Designing a minibinder against a bacterial peroxiredoxin

The target is a thioredoxin-dependent peroxiredoxin from Pseudomonadota, an enzyme that reduces peroxides.

Target sequence: MQSHQSALVRSRDIAPHAPDLPQAQAVLQAGDAAPDFSLPASRAGRPLHYALKDALRKGAVVVYFYPSAFTSGCNAQAHAFARDVDQFACAGASIVGVSLDSIERLHAFSADPRYCGGRFPVASDAQGRVARAFGLAVEPAPPGKTDTRGEPNDHDRVPRTTFVIAPHGKVAATIAGASAVEHVEQALAWVRRLSADNTNAR

Starting binder, 72 residues: MSLRERRFHRRLERLRREIERARRESGGRDPTFDFMLEAVEDMERRGNGDEDDEEDERDVADFFRREARSLQ

Structure prediction before any mutation:
Amino acid sequence: MQSHQSALVRSRDIAPHAPDLPQAQAVLQAGDAAPDFSLPASRAGRPLHYALKDALRKGAVVVYFYPSAFTSGCNAQAHAFARDVDQFACAGASIVGVSLDSIERLHAFSADPRYCGGRFPVASDAQGRVARAFGLAVEPAPPGKTDTRGEPNDHDRVPRTTFVIAPHGKVAATIAGASAVEHVEQALAWVRRLSADNTNAR
Amino acid sequence: MSLRERRFHRRLERLRREIERARRESGGRDPTFDFMLEAVEDMERRGNGDEDDEEDERDVADFFRREARSLQ
């Protein structure tokens, strides 16, 4: 590979790397610009590449960070989001789950019809780069933990935190300090508020 | 903590019975019953986490109770 000044790097020869995102100093709040990101993701066990900017062109986006796939709360949260996905879509929003699980774990998670149900993607932020850009602390898992399948569950984790992002790219709401299911309920309420505000502003 | 754990496990036992009753009364066809029972079993096995995990598991249990009633 030639130097930056001397060479055209063809996209086919070198895949673009995700840019390094600056770490936020605090958890992003309403009014803050959401960092754009692209991550490997999975839906119904099938790989895809998720880009926040592409989703935002279609409407509001609920970006929900969760500690780990295959844990009771995160399994129930994914189920509840999947149950309600049509209500989110009716209010103009799509959903993406983000965790520090490997993409391989997320293929297994998204393939299981009990959780995401093939209704929305889950994205792998395995190194915590996107989580830190949103201001989340990355913490090691407690030693000796297993997941709901009985497999080791020792990857790093982020606290459960949900961002409702308006189509123009600013955080409209940040949900933290609530249970897994409350995150789903509050996210839907916020997306509906955004939908009503947009209708009234027209 | 131990008292908190005992209260949580009693709540899960009641939830399991409620889900089982709803499954019997519904004819047992909806696979969501199996999902909920498996989740309750997992929470019974591992549901002694920190205070945040216990609160989350309690709210999940309440959600499953509502879900079971709606499927009944």
């Amino acid at each position: 590979m030639q130097s930056h000044q001397s060479a055209l790097v063809r996209s086919r020869d070198i895949a673009p790397h995700a840019p390094d995102l600056p770490q936020a100093q605090a958890v992003l709040q309403a009014g803050d610009a959401a960092p754009d990101f692209s991550l490997p993701a999975s839906r119904a066990g099938r790989p895809l590449h998720y880009a926040l900017k592409d989703a935002l062109r279609k409407g509001a986006v609920v970006v929900y960070f969760y500690p780990s796939a295959f844990t009771s709360g995160c399994n129930a949260q994914a189920h509840a989001f999947a149950r309600d996905v049509d209500q989110f879509a009716c209010a103009g929003a799509s959903i993406v789950g983000v965790s520090l699980d490997s993409i391989e774990r997320l293929h297994a998670f998204s393939a299981d019809p009990r959780y995401c149900g093939g209704r929305f993607p889950v994205a792998s932020d395995a190194q915590g780069r996107v989580a830190r850009a949103f201001g989340l602390a990355v913490e090691p898992a407690p030693p000796g933990k297993t997941d709901t399948r009985g497999e080791p569950n020792d990857h790093d984790r982020v606290p459960r935190t949900t961002f409702v992002i308006a189509p123009h790219g600013k955080v409209a709401a940040t949900i933290a300090g609530a249970s897994a299911v409350e995150h789903v309920e509050q996210a839907l309420a916020w997306v509906r508020r955004l939908s009503a505000d947009n209708t009234n502003a027209r | 903590m131990s008292l908190r754990e005992r209260r949580f496990h009693r709540r899960l036992e009641r939830l399991r019975r409620e889900i089982e009753r709803a499954r019997r009364e519904s004819g047992g066809r909806d696979p969501t019953f199996d999902f909920m029972l498996e989740a309750v079993e997992d929470m019974e096995r591992r549901g002694n986490g920190d205070e945040d995990d216990e609160e989350d598991e309690r709210d999940v249990a309440d959600f499953f109770r509502r879900e079971a009633r709606s499927l009944q």

The target site includes a helix carrying S72, A76, H79 and R83, another carrying A180 to E185, and loops bearing R114, Y115, K145 to G150, R157 and R160. The binder faces it with helices 2 and 3.

All structures and outcomes here come from calculation, not measurement. Each variant is made from and compared with the reference, the best design so far. Mutations always name binder residues.

What does F63R do in helix 3, where the phenylalanine rests against target H79, A80, R83 and V181?

Prediction: The calculation disfavors it and finds no reliable pose. A charged side chain probably suits this partly nonpolar patch poorly, especially beside target R83.

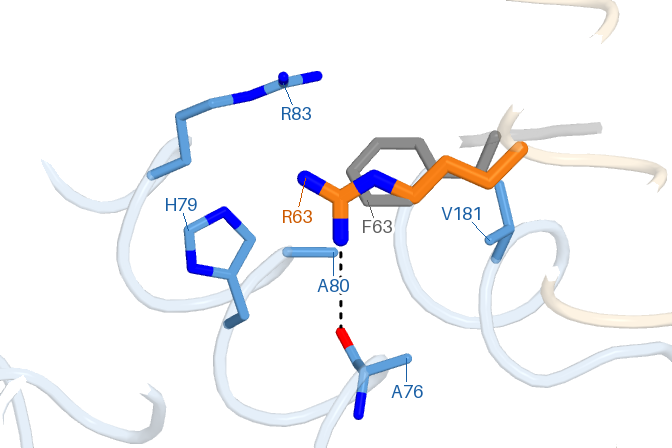
F63R is shown with the old side chain gray, the new one orange, and target A76, H79, A80, R83 and V181 blue. These views use one predicted model apiece and draw its polar contacts as dashes; the description keeps to bonds found in a majority of the models.

How does D56F fare, replacing a helix 3 aspartate that forms a salt bridge with target R160 and a hydrogen bond to the target's A180 backbone?

Prediction: It is disfavored, and the binder's placement becomes uncertain. A bulky ring can make neither polar interaction, which may explain the loss.

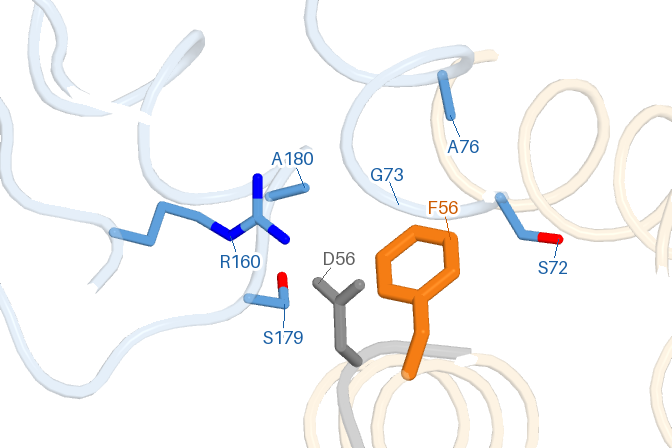
D56F appears with target S72, G73, R160 and A180.

What about R46E+V60F? In helix 2, R46 hydrogen-bonds to the backbone of target T146 and D147; in helix 3, V60 touches target A76.

Prediction: The pair is disfavored, with no dependable pose. Glutamate cannot donate arginine's hydrogen bonds, and phenylalanine may crowd the target helix; either could be responsible.

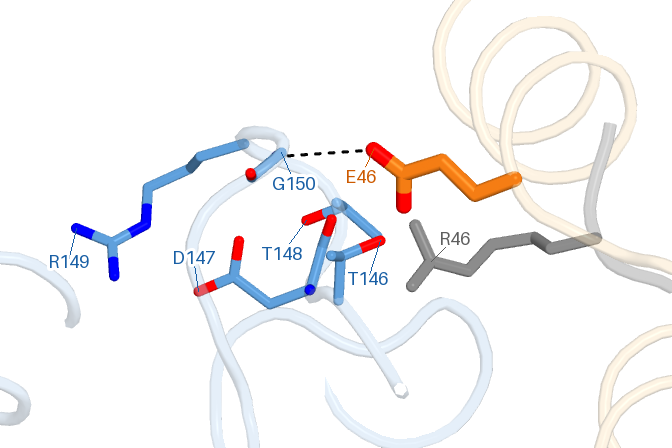
R46E appears beside the target loop from T146 to G150.

What happens when D56R reverses the charge paired with target R160?

Prediction: The calculation disfavors the reversal and cannot place the binder confidently. Repulsion between the arginines is a plausible cause.

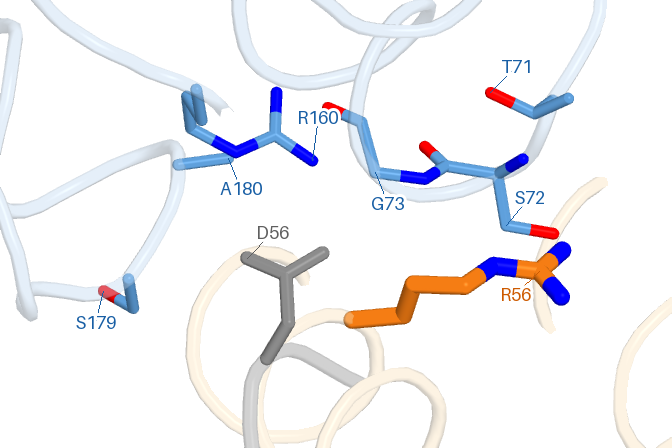
D56R is laid onto the earlier pose, near target S72, G73, R160 and A180.

Does R23K+E54N matter, given that neither position, in helices 1 and 3 respectively, steadily touches the target?

Prediction: The result is essentially unchanged, so the reference stays. The new residues also lack steady contacts, and binder F64 leaves target A76 at no apparent cost.

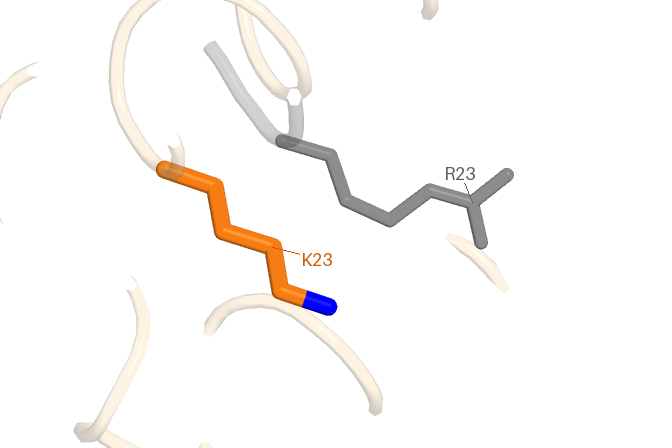
R23K is shown with no target residue close enough to draw.

What follows from F35Q+D56H? F35, in helix 2, lies against target H79, R114 and Y115, while D56 pairs with target R160.

Prediction: This variant is disfavored and has no trustworthy pose. Losing the aspartate would fit the earlier results at position 56, although F35Q's share cannot be separated.

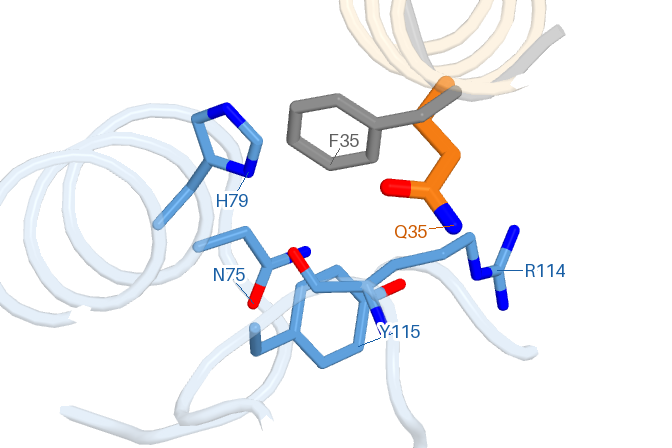
F35Q is laid onto the earlier pose, beside target N75, H79, R114 and Y115.

How does F35L+R46E compare, changing that same ring and the arginine that reaches target T146 and D147?

Prediction: It comes out about level and is not kept. In a shifted pose, L35 touches target H79 and Y115, and E46 hydrogen-bonds to target T146. Neither original side chain seems indispensable, which casts suspicion on V60F in the earlier pair.

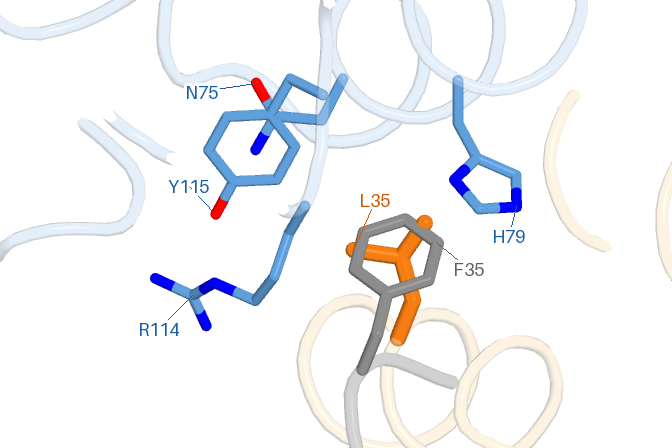
F35L appears with target N75, H79, R114 and Y115.

What does E38Q do to a design whose helix 2 glutamate forms a salt bridge with target R114?

Prediction: It is favored by the calculation and becomes the reference. Q38 only grazes target R114, while binder F63 and F64 lose contact with target A80 and A76, respectively. These contacts do not explain the gain.

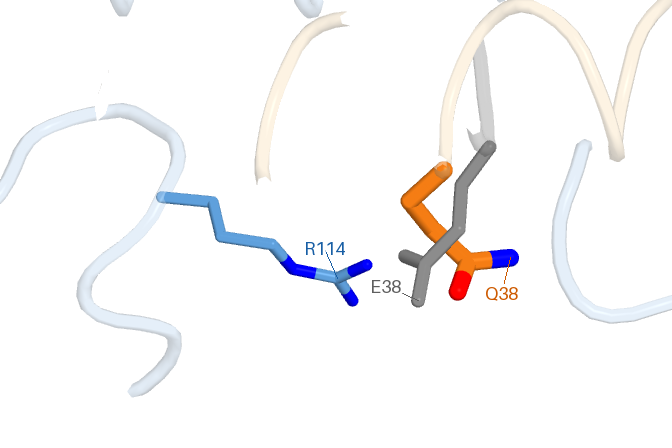
E38Q is shown with target R114.

And E67F, which replaces the helix 3 glutamate paired with target R83?

Prediction: The calculation has no clear preference, so E67 stays. F67 lies against target R83, and packing may compensate for the lost charge pair, though contacts elsewhere also change.

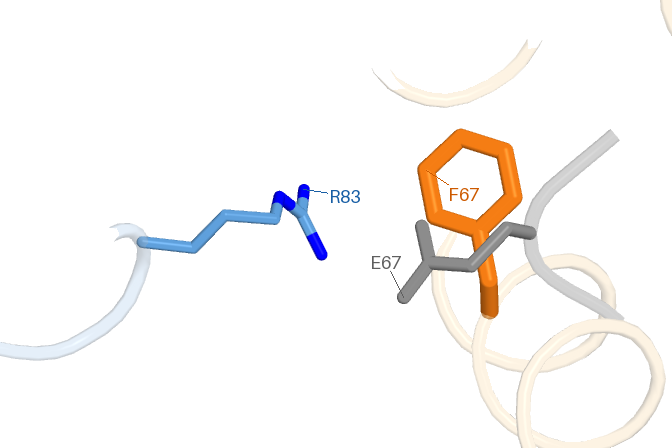
E67F is shown with target R83.

What comes of D42E+D56S? In this reference, D42 in helix 2 brushes target T148, while D56 engages target R160 and the target's G73 backbone.

Prediction: The combination is disfavored. E42 only skims target R114 and T148, and S56 scarcely reaches target G73. Binder Q38 gains a hydrogen bond to target R114, but losing the aspartate at 56 may again be the larger effect.

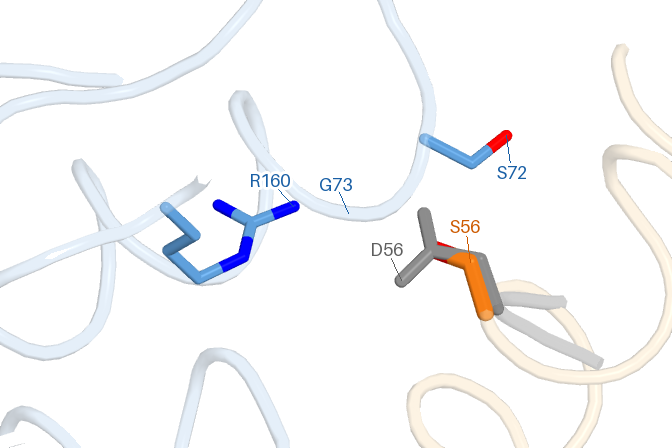
D56S appears with target S72, G73 and R160.

What if T32D puts an acid in helix 2, where threonine rests against target H79?

Prediction: The calculation strongly favors it, and T32D joins E38Q in the reference. D32 hydrogen-bonds to target H79 and forms a salt bridge with target R83, so one short carboxylate appears to satisfy both neighbors. Binder D52 also gains bridges to target K145 and R157. Binder D56 loses its bridge to target R160, suggesting that this pairing is not the whole reason aspartate suits position 56.

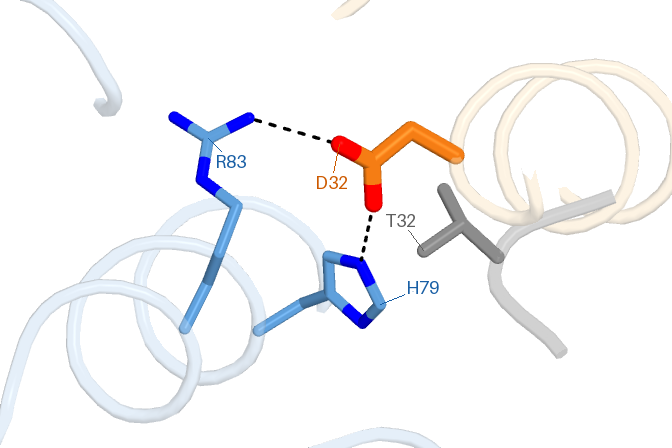
T32D is shown with target H79 and R83.

What is the effect of R23K+E51D, charge-preserving mutations in helices 1 and 3 at positions without steady target contacts?

Prediction: They are strongly disfavored. Neither new residue holds the target, but the pose shifts and binder D52 loses its bridges to target K145 and R157. Since R23K was tolerated earlier, an indirect effect of E51D is plausible but unproven.

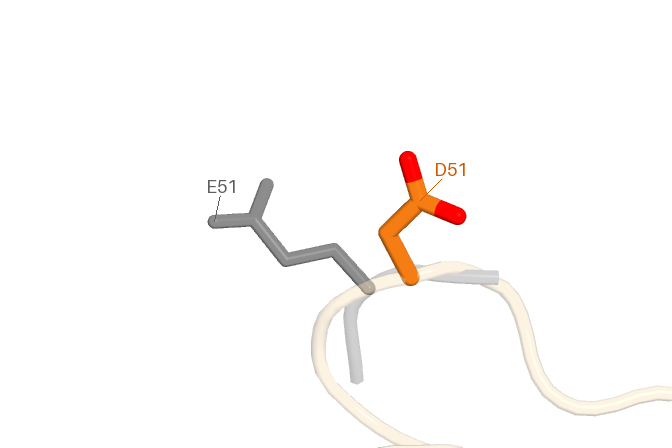
E51D is shown with no target residue near enough to draw.

Where does E51D+F63Y land, combining that shorter acid with a hydroxyl on the ring touching target H79 and V181?

Prediction: The calculation disfavors it heavily. Y63 keeps target V181 and hydrogen-bonds to target R83, but the pose moves and helix 2 loses packing against target S72, N75 and T148. E51D appears in both steep losses, so tyrosine cannot be singled out.

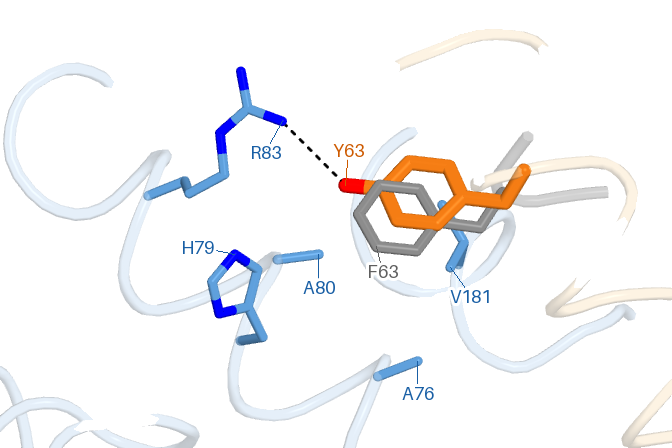
F63Y appears with target H79, R83 and V181.

How about F35Q+R46Y? F35 now touches target N75, A76, H79 and Y115, while R46 hydrogen-bonds to the target's D147 backbone and meets target T148 and G150.

Prediction: The pair is favored, and both mutations enter the reference. Q35 sits against target A76 and H79, while Y46 lies along target T146, T148, R149 and G150. Binder D53 gains a bridge to target K145. The broad ring may fit this loop well, though neither mutation is tested alone.

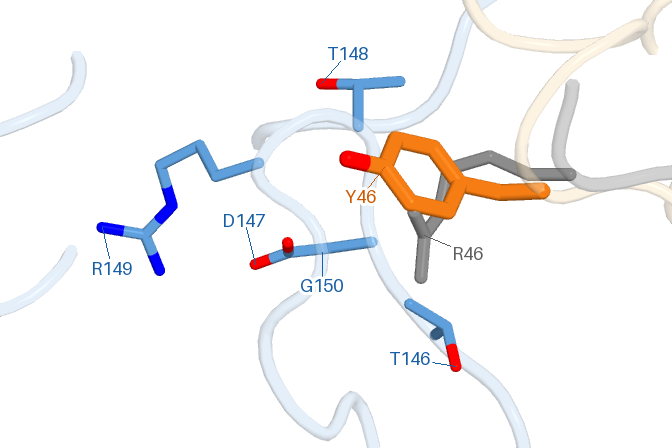
R46Y appears beside the target loop from T146 to G150.

What does Y46Q+R66Y do, replacing that loop-facing ring and the helix 3 arginine paired with target E182 and E185?

Prediction: It is disfavored by a wide margin. Q46 hydrogen-bonds to the target's D147 backbone, and Y66 touches target V181 and E185. These contacts probably cannot replace the lost loop packing and salt bridges.

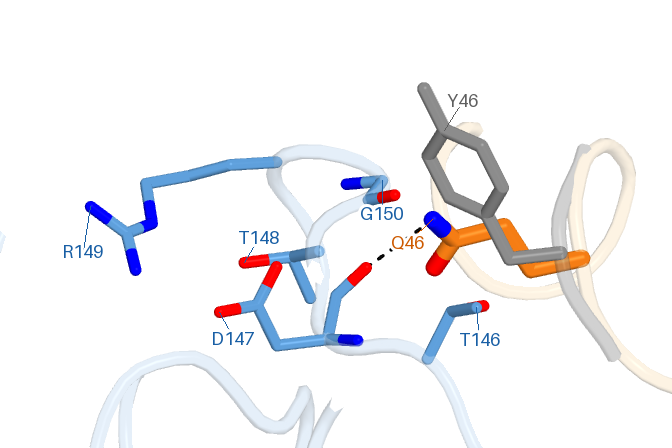
Y46Q is shown with target T146 to G150.

What happens with D42K, a charge reversal where the aspartate leans on target T148?

Prediction: The calculation strongly disfavors it. The binder adopts a different pose, with K42 bridging to target E139. Lysine may be unwelcome near the original site's positively charged loops.

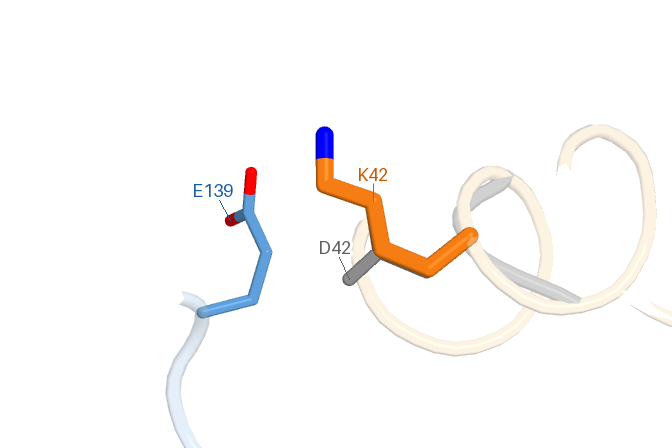
D42K appears with target E139, with the old binder laid onto the new pose.

How does R66N fare, putting a short amide where arginine pairs with target E182 and E185?

Prediction: It is disfavored. N66 hydrogen-bonds to target E185 but forms no salt bridge, suggesting that reach and positive charge matter here.

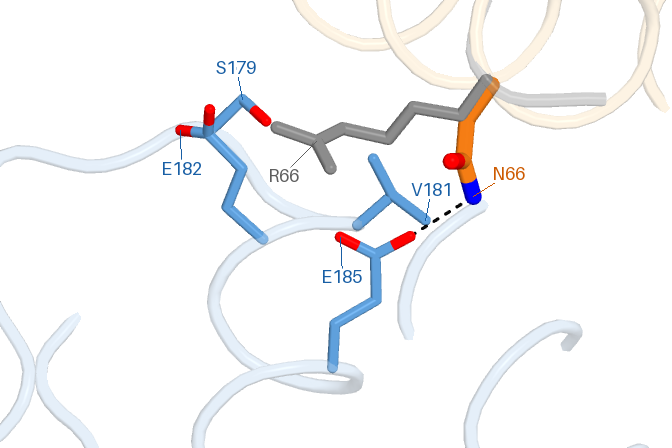
R66N appears with target S179, V181, E182 and E185.

The best design overall is T32D+F35Q+E38Q+R46Y, strongly favored over the start and with a confidently predicted interface.

Final sequence: MSLRERRFHRRLERLRREIERARRESGGRDPDFDQMLQAVEDMERYGNGDEDDEEDERDVADFFRREARSLQ

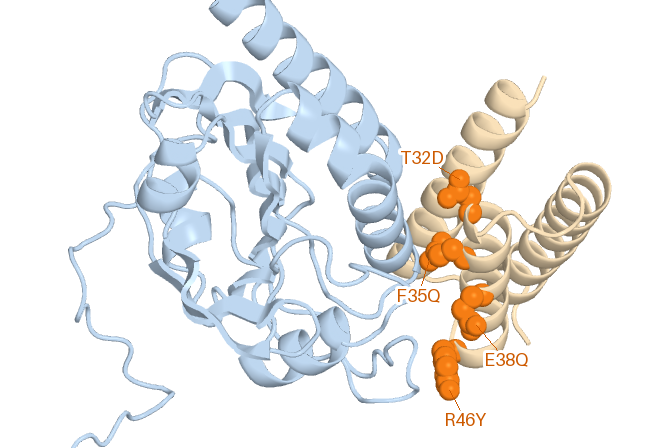
The final complex shows the target in pale blue, the binder in pale orange, and side chains that differ from the start as orange spheres.

Against this target, the predictions favor a nonpolar contact surrounded by complementary charges. The clearest gain comes from aspartate at binder position 32, facing target H79 and R83. They also favor keeping phenylalanine at 63 against target A76, H79 and V181, aspartate at 56 beside target S72 and G73, and arginine at 66 opposite target E182 and E185. In the final model, binder acids D50, D52, D53 and D59 serve the target's basic K145, R157 and R160.

Neutral glutamine is preferred to glutamate at binder position 38, and tyrosine at 46 along the target loop is favored together with glutamine at 35. The predictions argue against positive charge at binder positions 42, 56 and 63, and against giving up D56 or R66. They also advise caution with E51D, conservative as it looks, since both variants carrying it are strongly disfavored.